# Shaping a nanobody against a DUF4177 protein

The target is a bacterial DUF4177 domain-containing protein. The binding site spans strands rich in charged side chains, a neighbouring helical surface and adjoining loops.

Target sequence: MRYKVVELSIVTDDNIEEVLNTWTPRGWTFESLHFAMGTGSKRPSMAFLFFVRSRDDTSEAGELLGEEGEL

Starting nanobody: QVQLQESGGGSVQAGGSLRLSCVASGSSISIYDVDWYRQAPGKQRELVAGISTGGKTDYGDFVKGRFTISRDNAKNTVYLQMDSLKPEDTAVYYCAADLPISRYDEPGYWGHGTQVTVSS

Here is the predicted structure of the unmutated complex.
């Protein structure tokens, strides 16, 4: 499994949408969005979009998906 | 900034092999994640393979173990070894470099592409 992080310094719905539409056609799957708030602000000062991309696929029985250690 | 140049494309019969090279200049390739994409006429660009700064690899589902990506930071080069080629692999192949953590307004870096043609 591989991760990519995209840093957003101007946090708007249009910019979030643009990042999602830029990276998903490149094989990245959106995982999560995290906001950072500035002091005293009701609006986020930054956002971070986390993407994952297909692993080297060691199999569904493989270790990397957090199996209970029976693998 | 980094400039990328692909080479190693050409014509080959089905079942044959090619090795593509993506040579970087202007900066060290070692700080970039590097991907190979391909685009056939009238089709969407699709991921072929990627390699991280740490050497972790991933592949598009259609690769099925036929291609291998590797990096040689001393030569500032990323390779795509393509074996068991099929006519469906005919496309222009591009390499692209991006920082592992990138800014939304920072463009990635792309090569100009190299043509791969696989005849039956």
């Amino acid at each position: 499994m591989r991760y990519k992080v995209v840093e957003l310094s101007i946090v708007t719905d249009d910019n979030i949408e643009e990042v999602l539409n830029t990276w998903t056609p490149r094989g990245w799957t959106f995982e999560s969005l995290h906001f950072a708030m500035g002091t005293g602000s009701k609006r986020p000062s930054m956002a971070f979009l986390f993407f994952v991309r297909s692993r080297d696929d060691t199999s569904e029985a493989g270790e990397l998906l957090g199996e209970e250690g029976e693998l | 900034q980094v400039q990328l140049q692909e080479s190693g494309g050409g014509s080959v019969q089905a079942g044959g092999s090619l090795r593509l090279s993506c040579v970087a200049s202007g900066s060290s390739i070692s700080i970039y994640d590097v991907d190979w994409y391909r685009q056939a006429p009238g089709k969407q660009r699709e991921l072929v393979a990627g390699i991280s700064t740490g050497g972790k690899t991933d592949y598009g589902d259609f690769v099925k173990g036929r291609f291998t990506i590797s990096r040689d930071n001393a030569k500032n080069t990323v390779y795509l070894q393509m074996d068991s080629l099929k006519p469906e692999d005919t496309a222009v192949y591009y390499c692209a470099a991006d920082l592992p953590i990138s800014r939304y307004d920072e463009p990635g870096y792309w090569g100009h592409g190299t043509q791969v043609t696989v005849s039956s």

All structures here are computer models, and every effect on binding is predicted from them rather than measured. Residues are numbered sequentially along each chain, not by an antibody scheme. Each step makes substitutions in the incumbent, the best binder so far, within its recognition loops: CDR1, CDR2 and CDR3.

## Step 1: D35W+P100D

Binder Asp35 in CDR1 forms salt bridges with target Arg2 and Arg53, while Pro100 in CDR3 grazes target Lys4 and Val5. Is complex formation favoured or disfavoured by D35W+P100D?

Strongly disfavoured, the prediction says, and the starting design stays. No reliable pose emerges. Replacing an acid beside two arginines with a bulky ring is a plausible cause, though either substitution could be responsible.

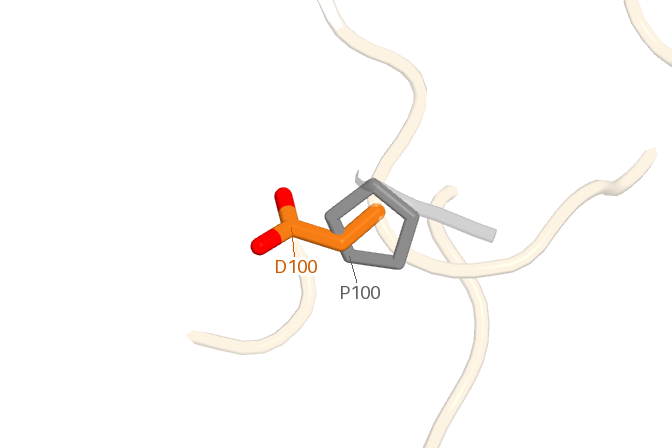
P100D overlaid on the incumbent's pose, old side chain gray and new orange, with no target residue (blue in close-ups) near enough to draw. Each close-up shows one of several predicted models, with close polar atoms joined by dashes; the discussion ignores those that don't recur across predictions.

## Step 2: I51V+P107Y

Binder Ile51 in CDR2 only brushes target Arg2, and Pro107 in CDR3 has no lasting contact. What is the verdict on I51V+P107Y: tighter, looser or the same?

Much tighter, by prediction, and both substitutions are carried forward. Val51 stays marginal, while Tyr107 rests against target Thr22 and makes a backbone hydrogen bond to Arg26. Binder Asp98 gains a salt bridge to target Lys4, and binder Asp58 and Ile101 reach target Ser54 and Glu7, respectively. The tyrosine probably extends the interface onto the helix, although its effect is not isolated.

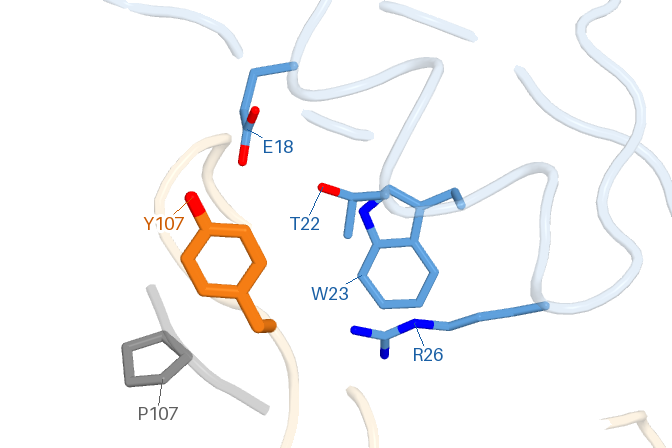
P107Y with target Glu18, Thr22, Trp23 and Arg26.

## Step 3: V51Y+D58F+P100W

Binder Val51 skims target Arg2, binder Asp58 pairs with target Arg2 and Arg53, and binder Pro100 now shares a backbone hydrogen bond with target Val5. Does V51Y+D58F+P100W weaken or strengthen the grip?

It greatly weakens the predicted grip, leaving no credible complex. Three aromatic rings may crowd the interface, and phenylalanine cannot replace the salt bridges.

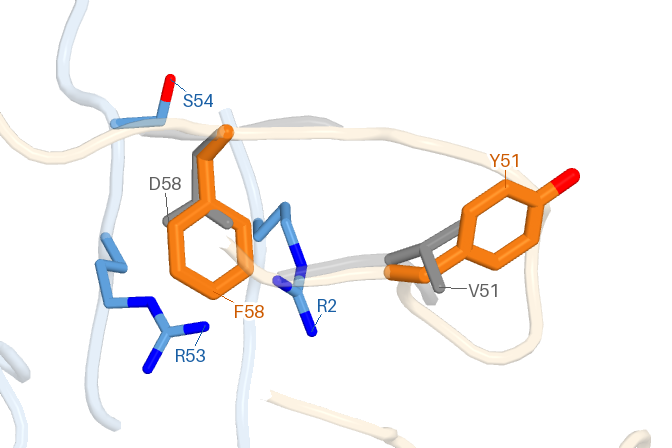
D58F and V51Y overlaid on the incumbent's pose, with target Arg2, Arg53 and Ser54.

## Step 4: D98I+L99I+S102K

Binder Asp98, Leu99 and Ser102 all make polar contacts with target Lys4, and the serine's backbone pairs with target Val5 and Glu7. Does D98I+L99I+S102K favour or disfavour the complex?

It heavily disfavours the modelled complex, and the binder's position becomes uncertain. Removing an acid and adding a lysine near target Lys4 may turn attraction into repulsion.

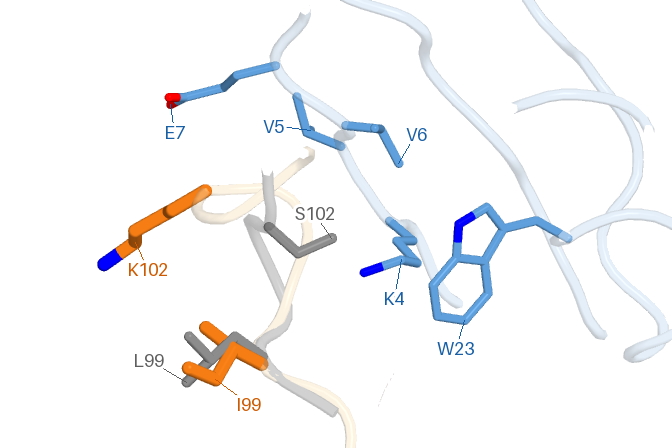
S102K and L99I overlaid on the incumbent's pose, with target Lys4 to Glu7 and Trp23.

## Step 5: D98S+Y104I

Binder Asp98 meets target Lys4 and Trp23. Binder Tyr104 lies against target Leu8, Ile10 and Asn15, pairing backbones with Glu7. Is binding tighter, looser or the same with D98S+Y104I?

Looser, as computed. Ser98 still touches target Trp23 but cannot form the salt bridge. Ile104 keeps target Leu8 and Asn15 and adds Glu18 and Val19, while losing Ile10 and the backbone bond. The extra helix contacts apparently do not repay those losses.

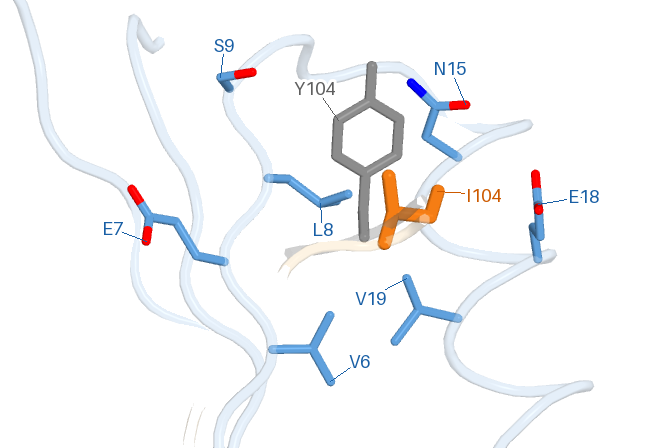
Y104I with target Glu7, Leu8, Asn15, Glu18 and Val19.

## Step 6: G50S+D98G+Y107A

Binder Gly50 in CDR2 grazes target Arg2 and Arg53, while binder Asp98 and Tyr107 together engage target Lys4, Thr22, Trp23 and Arg26. Is association favoured or disfavoured by G50S+D98G+Y107A?

Sharply disfavoured in the model, which finds no dependable arrangement. Trimming two contacting side chains probably deprives CDR3 of both charge pairing and packing.

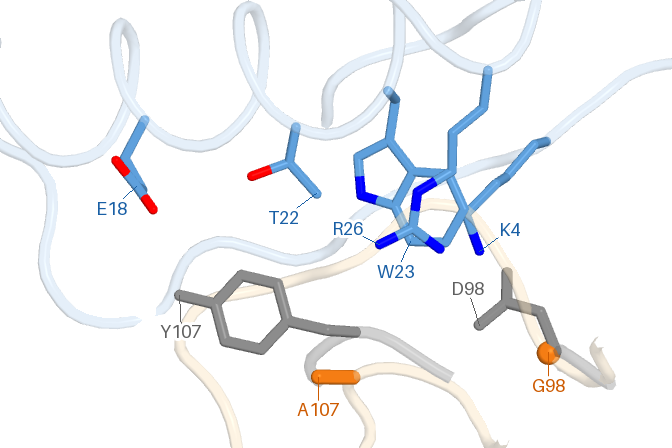
Y107A and D98G overlaid on the incumbent's pose, with target Lys4, Thr22, Trp23 and Arg26.

## Step 7: D35K+S52E+I101L

Binder Asp35 pairs with target Arg2 and Arg53, binder Ser52 brushes that same Arg2, and binder Ile101 leans on target Val5 and Glu7. What is the verdict on D35K+S52E+I101L?

Far looser predicted binding, with no settled pose. Placing lysine beside two arginines is the likeliest problem, though the other substitutions may contribute.

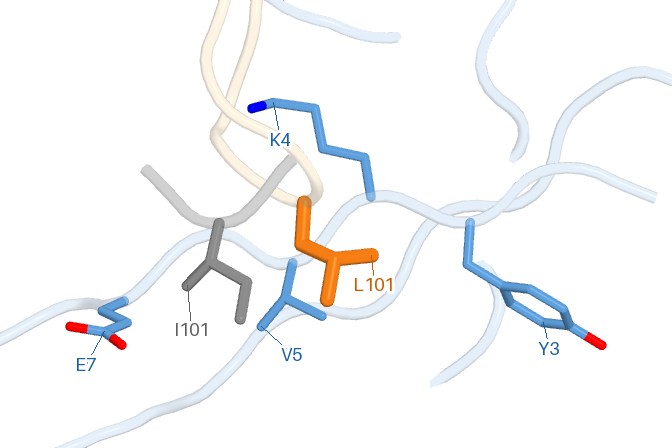
I101L overlaid on the incumbent's pose, with target Tyr3, Lys4, Val5 and Glu7.

## Step 8: I101S+S102D

Binder Ile101 and Ser102 both hold target Val5 and Glu7, the first by packing and the second through its backbone. Would I101S+S102D weaken or strengthen the grip?

It severely weakens the computed grip, and no trustworthy pose remains. Serine offers little hydrophobic surface, and the new aspartate may be repelled by target Glu7.

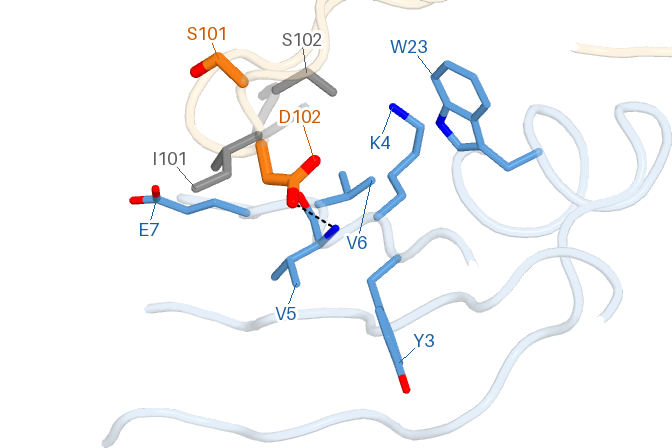
S102D and I101S with target Tyr3 to Glu7 and Trp23.

## Step 9: G50R+S52T+Y107R

Binder Gly50 and Ser52 lie at the fringe of target Arg2, while binder Tyr107 contacts target Thr22 and Arg26. Is complex formation favoured or disfavoured by G50R+S52T+Y107R?

Strongly disfavoured, by prediction, with no convincing placement of the binder. Both new arginines would sit near target arginines, which suggests charge repulsion.

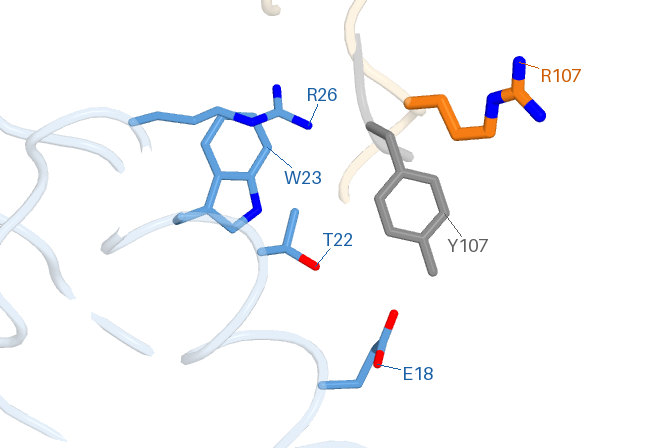
Y107R overlaid on the incumbent's pose, with target Glu18, Thr22, Trp23 and Arg26.

## Step 10: D35S+L99F+Y107K

Binder Asp35 bridges target Arg2 and Arg53, binder Leu99 makes a backbone hydrogen bond to target Lys4, and binder Tyr107 covers target Thr22. Does D35S+L99F+Y107K give tighter, looser or equal binding?

Much looser, the model suggests, without a reliable structure to inspect. Losing both the acid and the aromatic ring could undermine two separate patches.

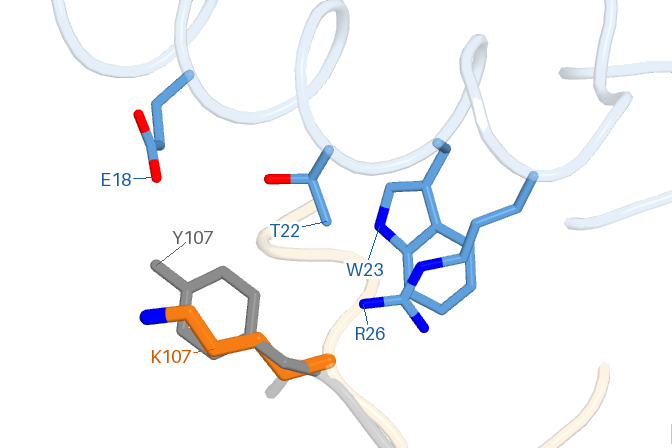
Y107K overlaid on the incumbent's pose, with target Glu18, Thr22, Trp23 and Arg26.

## Step 11: L99K+I101A+S102I

Binder Leu99, Ile101 and Ser102 run along the target strand, contacting its Lys4, Val5 and Glu7. Does L99K+I101A+S102I weaken or strengthen the hold?

It weakens the predicted hold. Lys99 and Ile102 preserve the backbone bonds, and Ile102 adds packing against target Val6 and Trp23. However, Ala101 scarcely reaches target Val5, binder Asp98 loses its salt bridge, and binder Tyr104 leaves target Ile10. These losses seem to outweigh the gain.

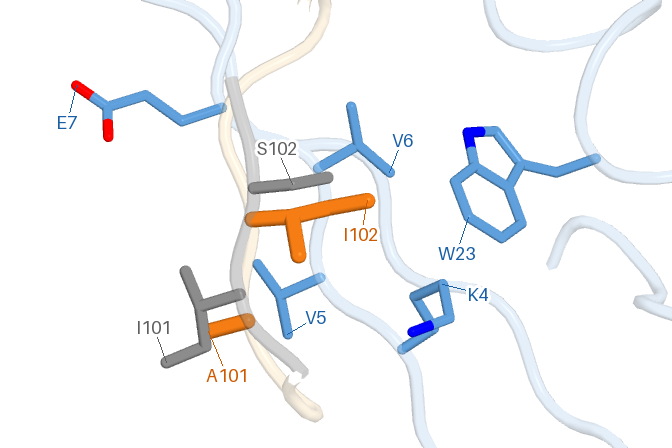
S102I and I101A with target Lys4 to Glu7 and Trp23.

## Step 12: G50K+L99Y+Y104D

Binder Gly50 borders target Arg2 and Arg53, binder Leu99 bonds to target Lys4, and binder Tyr104 covers target Leu8, Ile10 and Asn15. Does G50K+L99Y+Y104D favour or disfavour association?

It is predicted to disfavour it greatly, and the complex is left undefined. Lysine would face like charges, and aspartate probably suits the hydrophobic patch poorly.

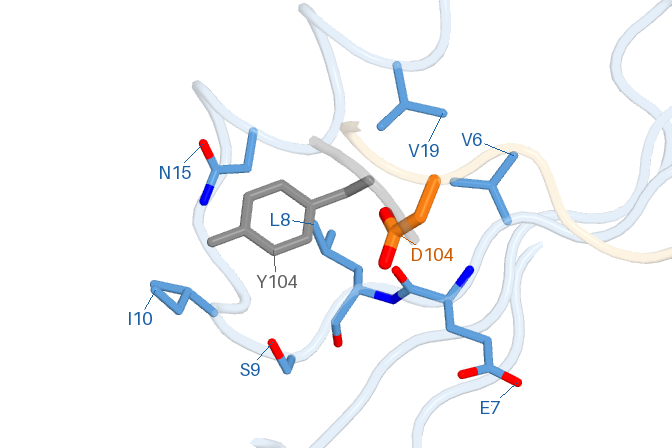
Y104D overlaid on the incumbent's pose, with target Glu7, Leu8, Ile10 and Asn15.

## Step 13: S102I+Y107L

Binder Ser102 hydrogen-bonds to target Lys4, Val5 and Glu7, while binder Tyr107 meets target Thr22 and Arg26. What is the verdict on S102I+Y107L: tighter, looser or the same?

Far looser, as modelled. Ile102 again keeps the backbone pairing and trades the bond to target Lys4 for packing against Val6 and Trp23, but Leu107 finds no stable contact. Target Lys4 switches its salt bridge from binder Asp98 to Asp33, and binder Tyr104 adds packing against target Glu7. Losing the ring at 107 is a likely contributor.

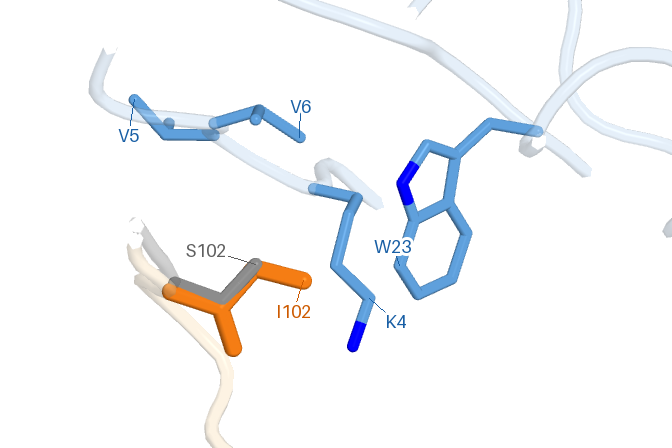
S102I with target Lys4, Val5, Val6 and Trp23.

## Step 14: G50P+L99I+Y107H

Binder Gly50 skims target Arg2 and Arg53, binder Leu99 bonds to target Lys4, and binder Tyr107 rests on target Thr22. Will G50P+L99I+Y107H weaken or strengthen the grip?

It weakens the expected grip by a wide margin. No dependable contacts are available to explain this, though proline may distort the backbone where glycine fits.

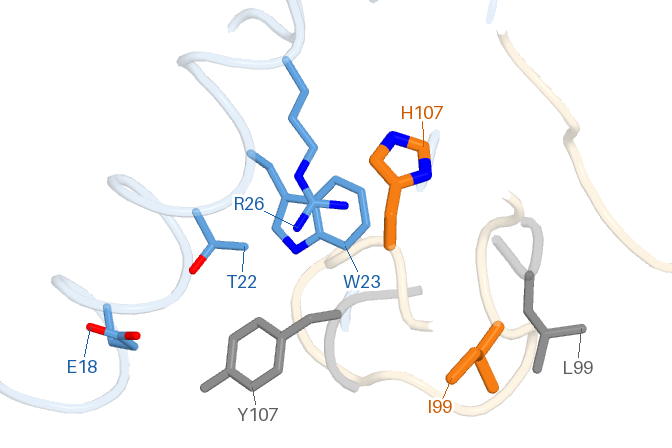
Y107H and L99I overlaid on the incumbent's pose, with target Glu18, Thr22, Trp23 and Arg26.

## Step 15: D33Y+D98W+S102R

Binder Asp33 in CDR1 forms a salt bridge with target Arg2, while binder Asp98 and Ser102 engage target Lys4. Is the complex favoured or disfavoured by D33Y+D98W+S102R?

Heavily disfavoured in the prediction, with no clear pose. Two acids vanish and an arginine arrives, probably a poor match for this basic surface.

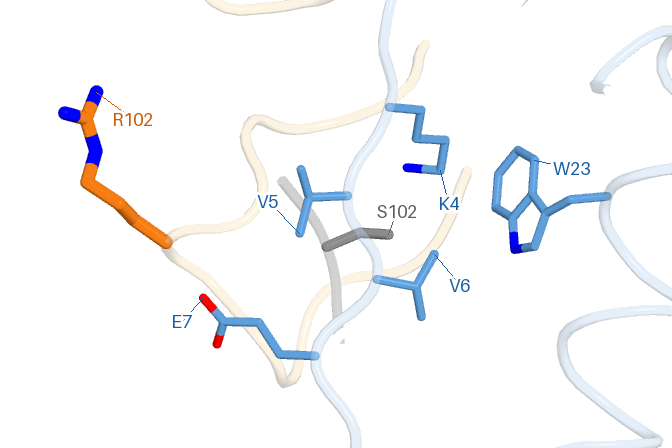
S102R overlaid on the incumbent's pose, with target Lys4 to Glu7 and Trp23.

## Step 16: V51W+S52W+R103L

Binder Val51 and Ser52 only graze target Arg2, as binder Arg103 does target Val6 and Glu7. Is binding tighter, looser or unchanged after V51W+S52W+R103L?

Much looser, by computation, and the binder cannot be placed reliably. Such faint original contacts do not explain the drop, but two adjacent tryptophans may be too large for CDR2.

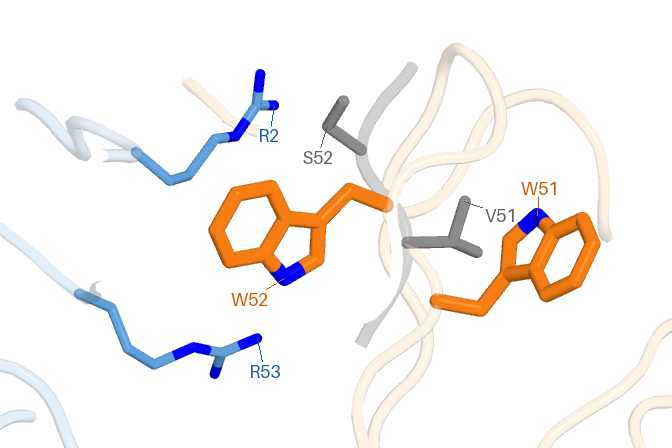
S52W and V51W with target Arg2 and Arg53.

## Step 17: T57P+L99K+S102P

Binder Thr57 in CDR2 brushes target Arg2 and Ser54. Binder Leu99 and Ser102 hydrogen-bond to target Lys4, and the serine also pairs with target Val5 and Glu7. Does T57P+L99K+S102P weaken or strengthen the grip?

It strengthens the predicted grip, and all three substitutions join the incumbent. Pro57 stays peripheral and Lys99 keeps the backbone bond. Pro102 nestles against target Lys4 and Trp23, retaining only the hydrogen bond to Glu7.

Elsewhere, binder Asp33 gains a salt bridge to target Lys4, binder Asp98 switches from that lysine to target Arg26, and binder Lys56 bonds to the backbone of target Met1. Binder Asp35 loses its bridge to target Arg2, and binder Pro100 its bond to target Val5. Proline may stiffen CDR3 while adding compact packing, but no single substitution can be credited.

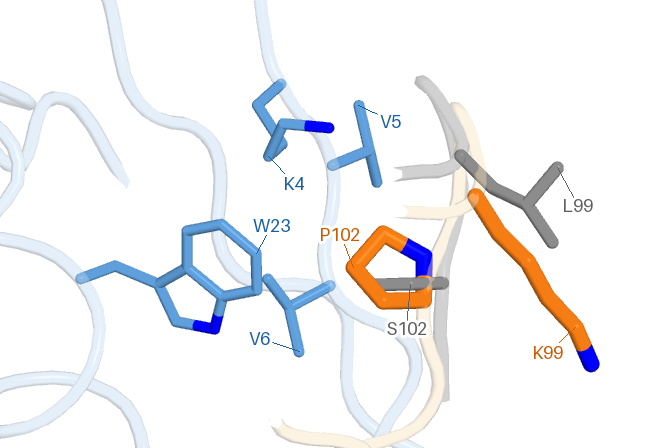
S102P and L99K with target Lys4, Val5, Val6 and Trp23.

## Step 18: Y104W+Y107G

Binder Tyr104 contacts target Glu7, Leu8, Ile10 and Asn15. Binder Tyr107 meets target Thr22 and Arg26 and now hydrogen-bonds to Glu18. Is complex formation favoured or disfavoured by Y104W+Y107G?

Disfavoured, the model predicts. Trp104 keeps the old contacts, adding packing against target Glu7 and a hydrogen bond to Ser9, but Gly107 holds nothing steadily. The loss at 107 probably outweighs whatever tryptophan offers.

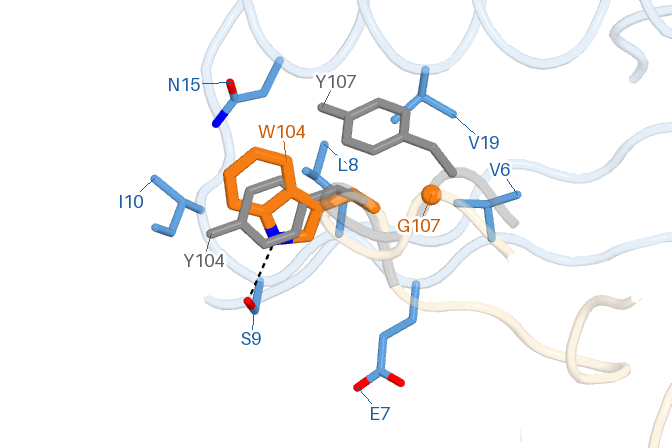
Y104W and Y107G with target Glu7, Leu8, Ser9, Ile10 and Asn15.

## What does this target want from a binder?

The best design comes from step 17 and carries I51V+T57P+L99K+S102P+P107Y. It is predicted to bind far better than the start, with moderate confidence in its modelled interface.

Final sequence: QVQLQESGGGSVQAGGSLRLSCVASGSSISIYDVDWYRQAPGKQRELVAGVSTGGKPDYGDFVKGRFTISRDNAKNTVYLQMDSLKPEDTAVYYCAADKPIPRYDEYGYWGHGTQVTVSS

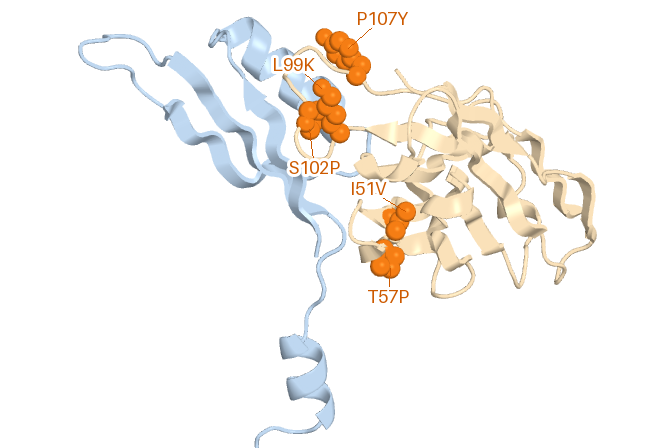
The final complex, target pale blue and binder pale orange, with side chains that differ from the start as orange spheres.

The predictions favour acids at binder positions 33, 35, 58 and 98, facing the target's Arg2, Lys4, Arg26 and Arg53. The binder's framework residues Tyr37 and Leu47 add packing against the last two.

They also favour a CDR3 that follows the target strand through backbone hydrogen bonds, with hydrophobic Ile101 on target Val5 and compact Pro102 against target Lys4 and Trp23. Position 99 makes its backbone bond as either leucine or lysine. An aromatic ring at 104 suits target Leu8 and Ile10, and tyrosine at 107 reaches the helix at target Glu18 and Thr22.

Designs fare worse in the predictions when they remove those acids, add bulk or positive charge at binder positions 50 to 52, put a charge at 102, shrink Ile101 or replace Tyr107. Because every step combines substitutions, these preferences for individual positions remain inferences.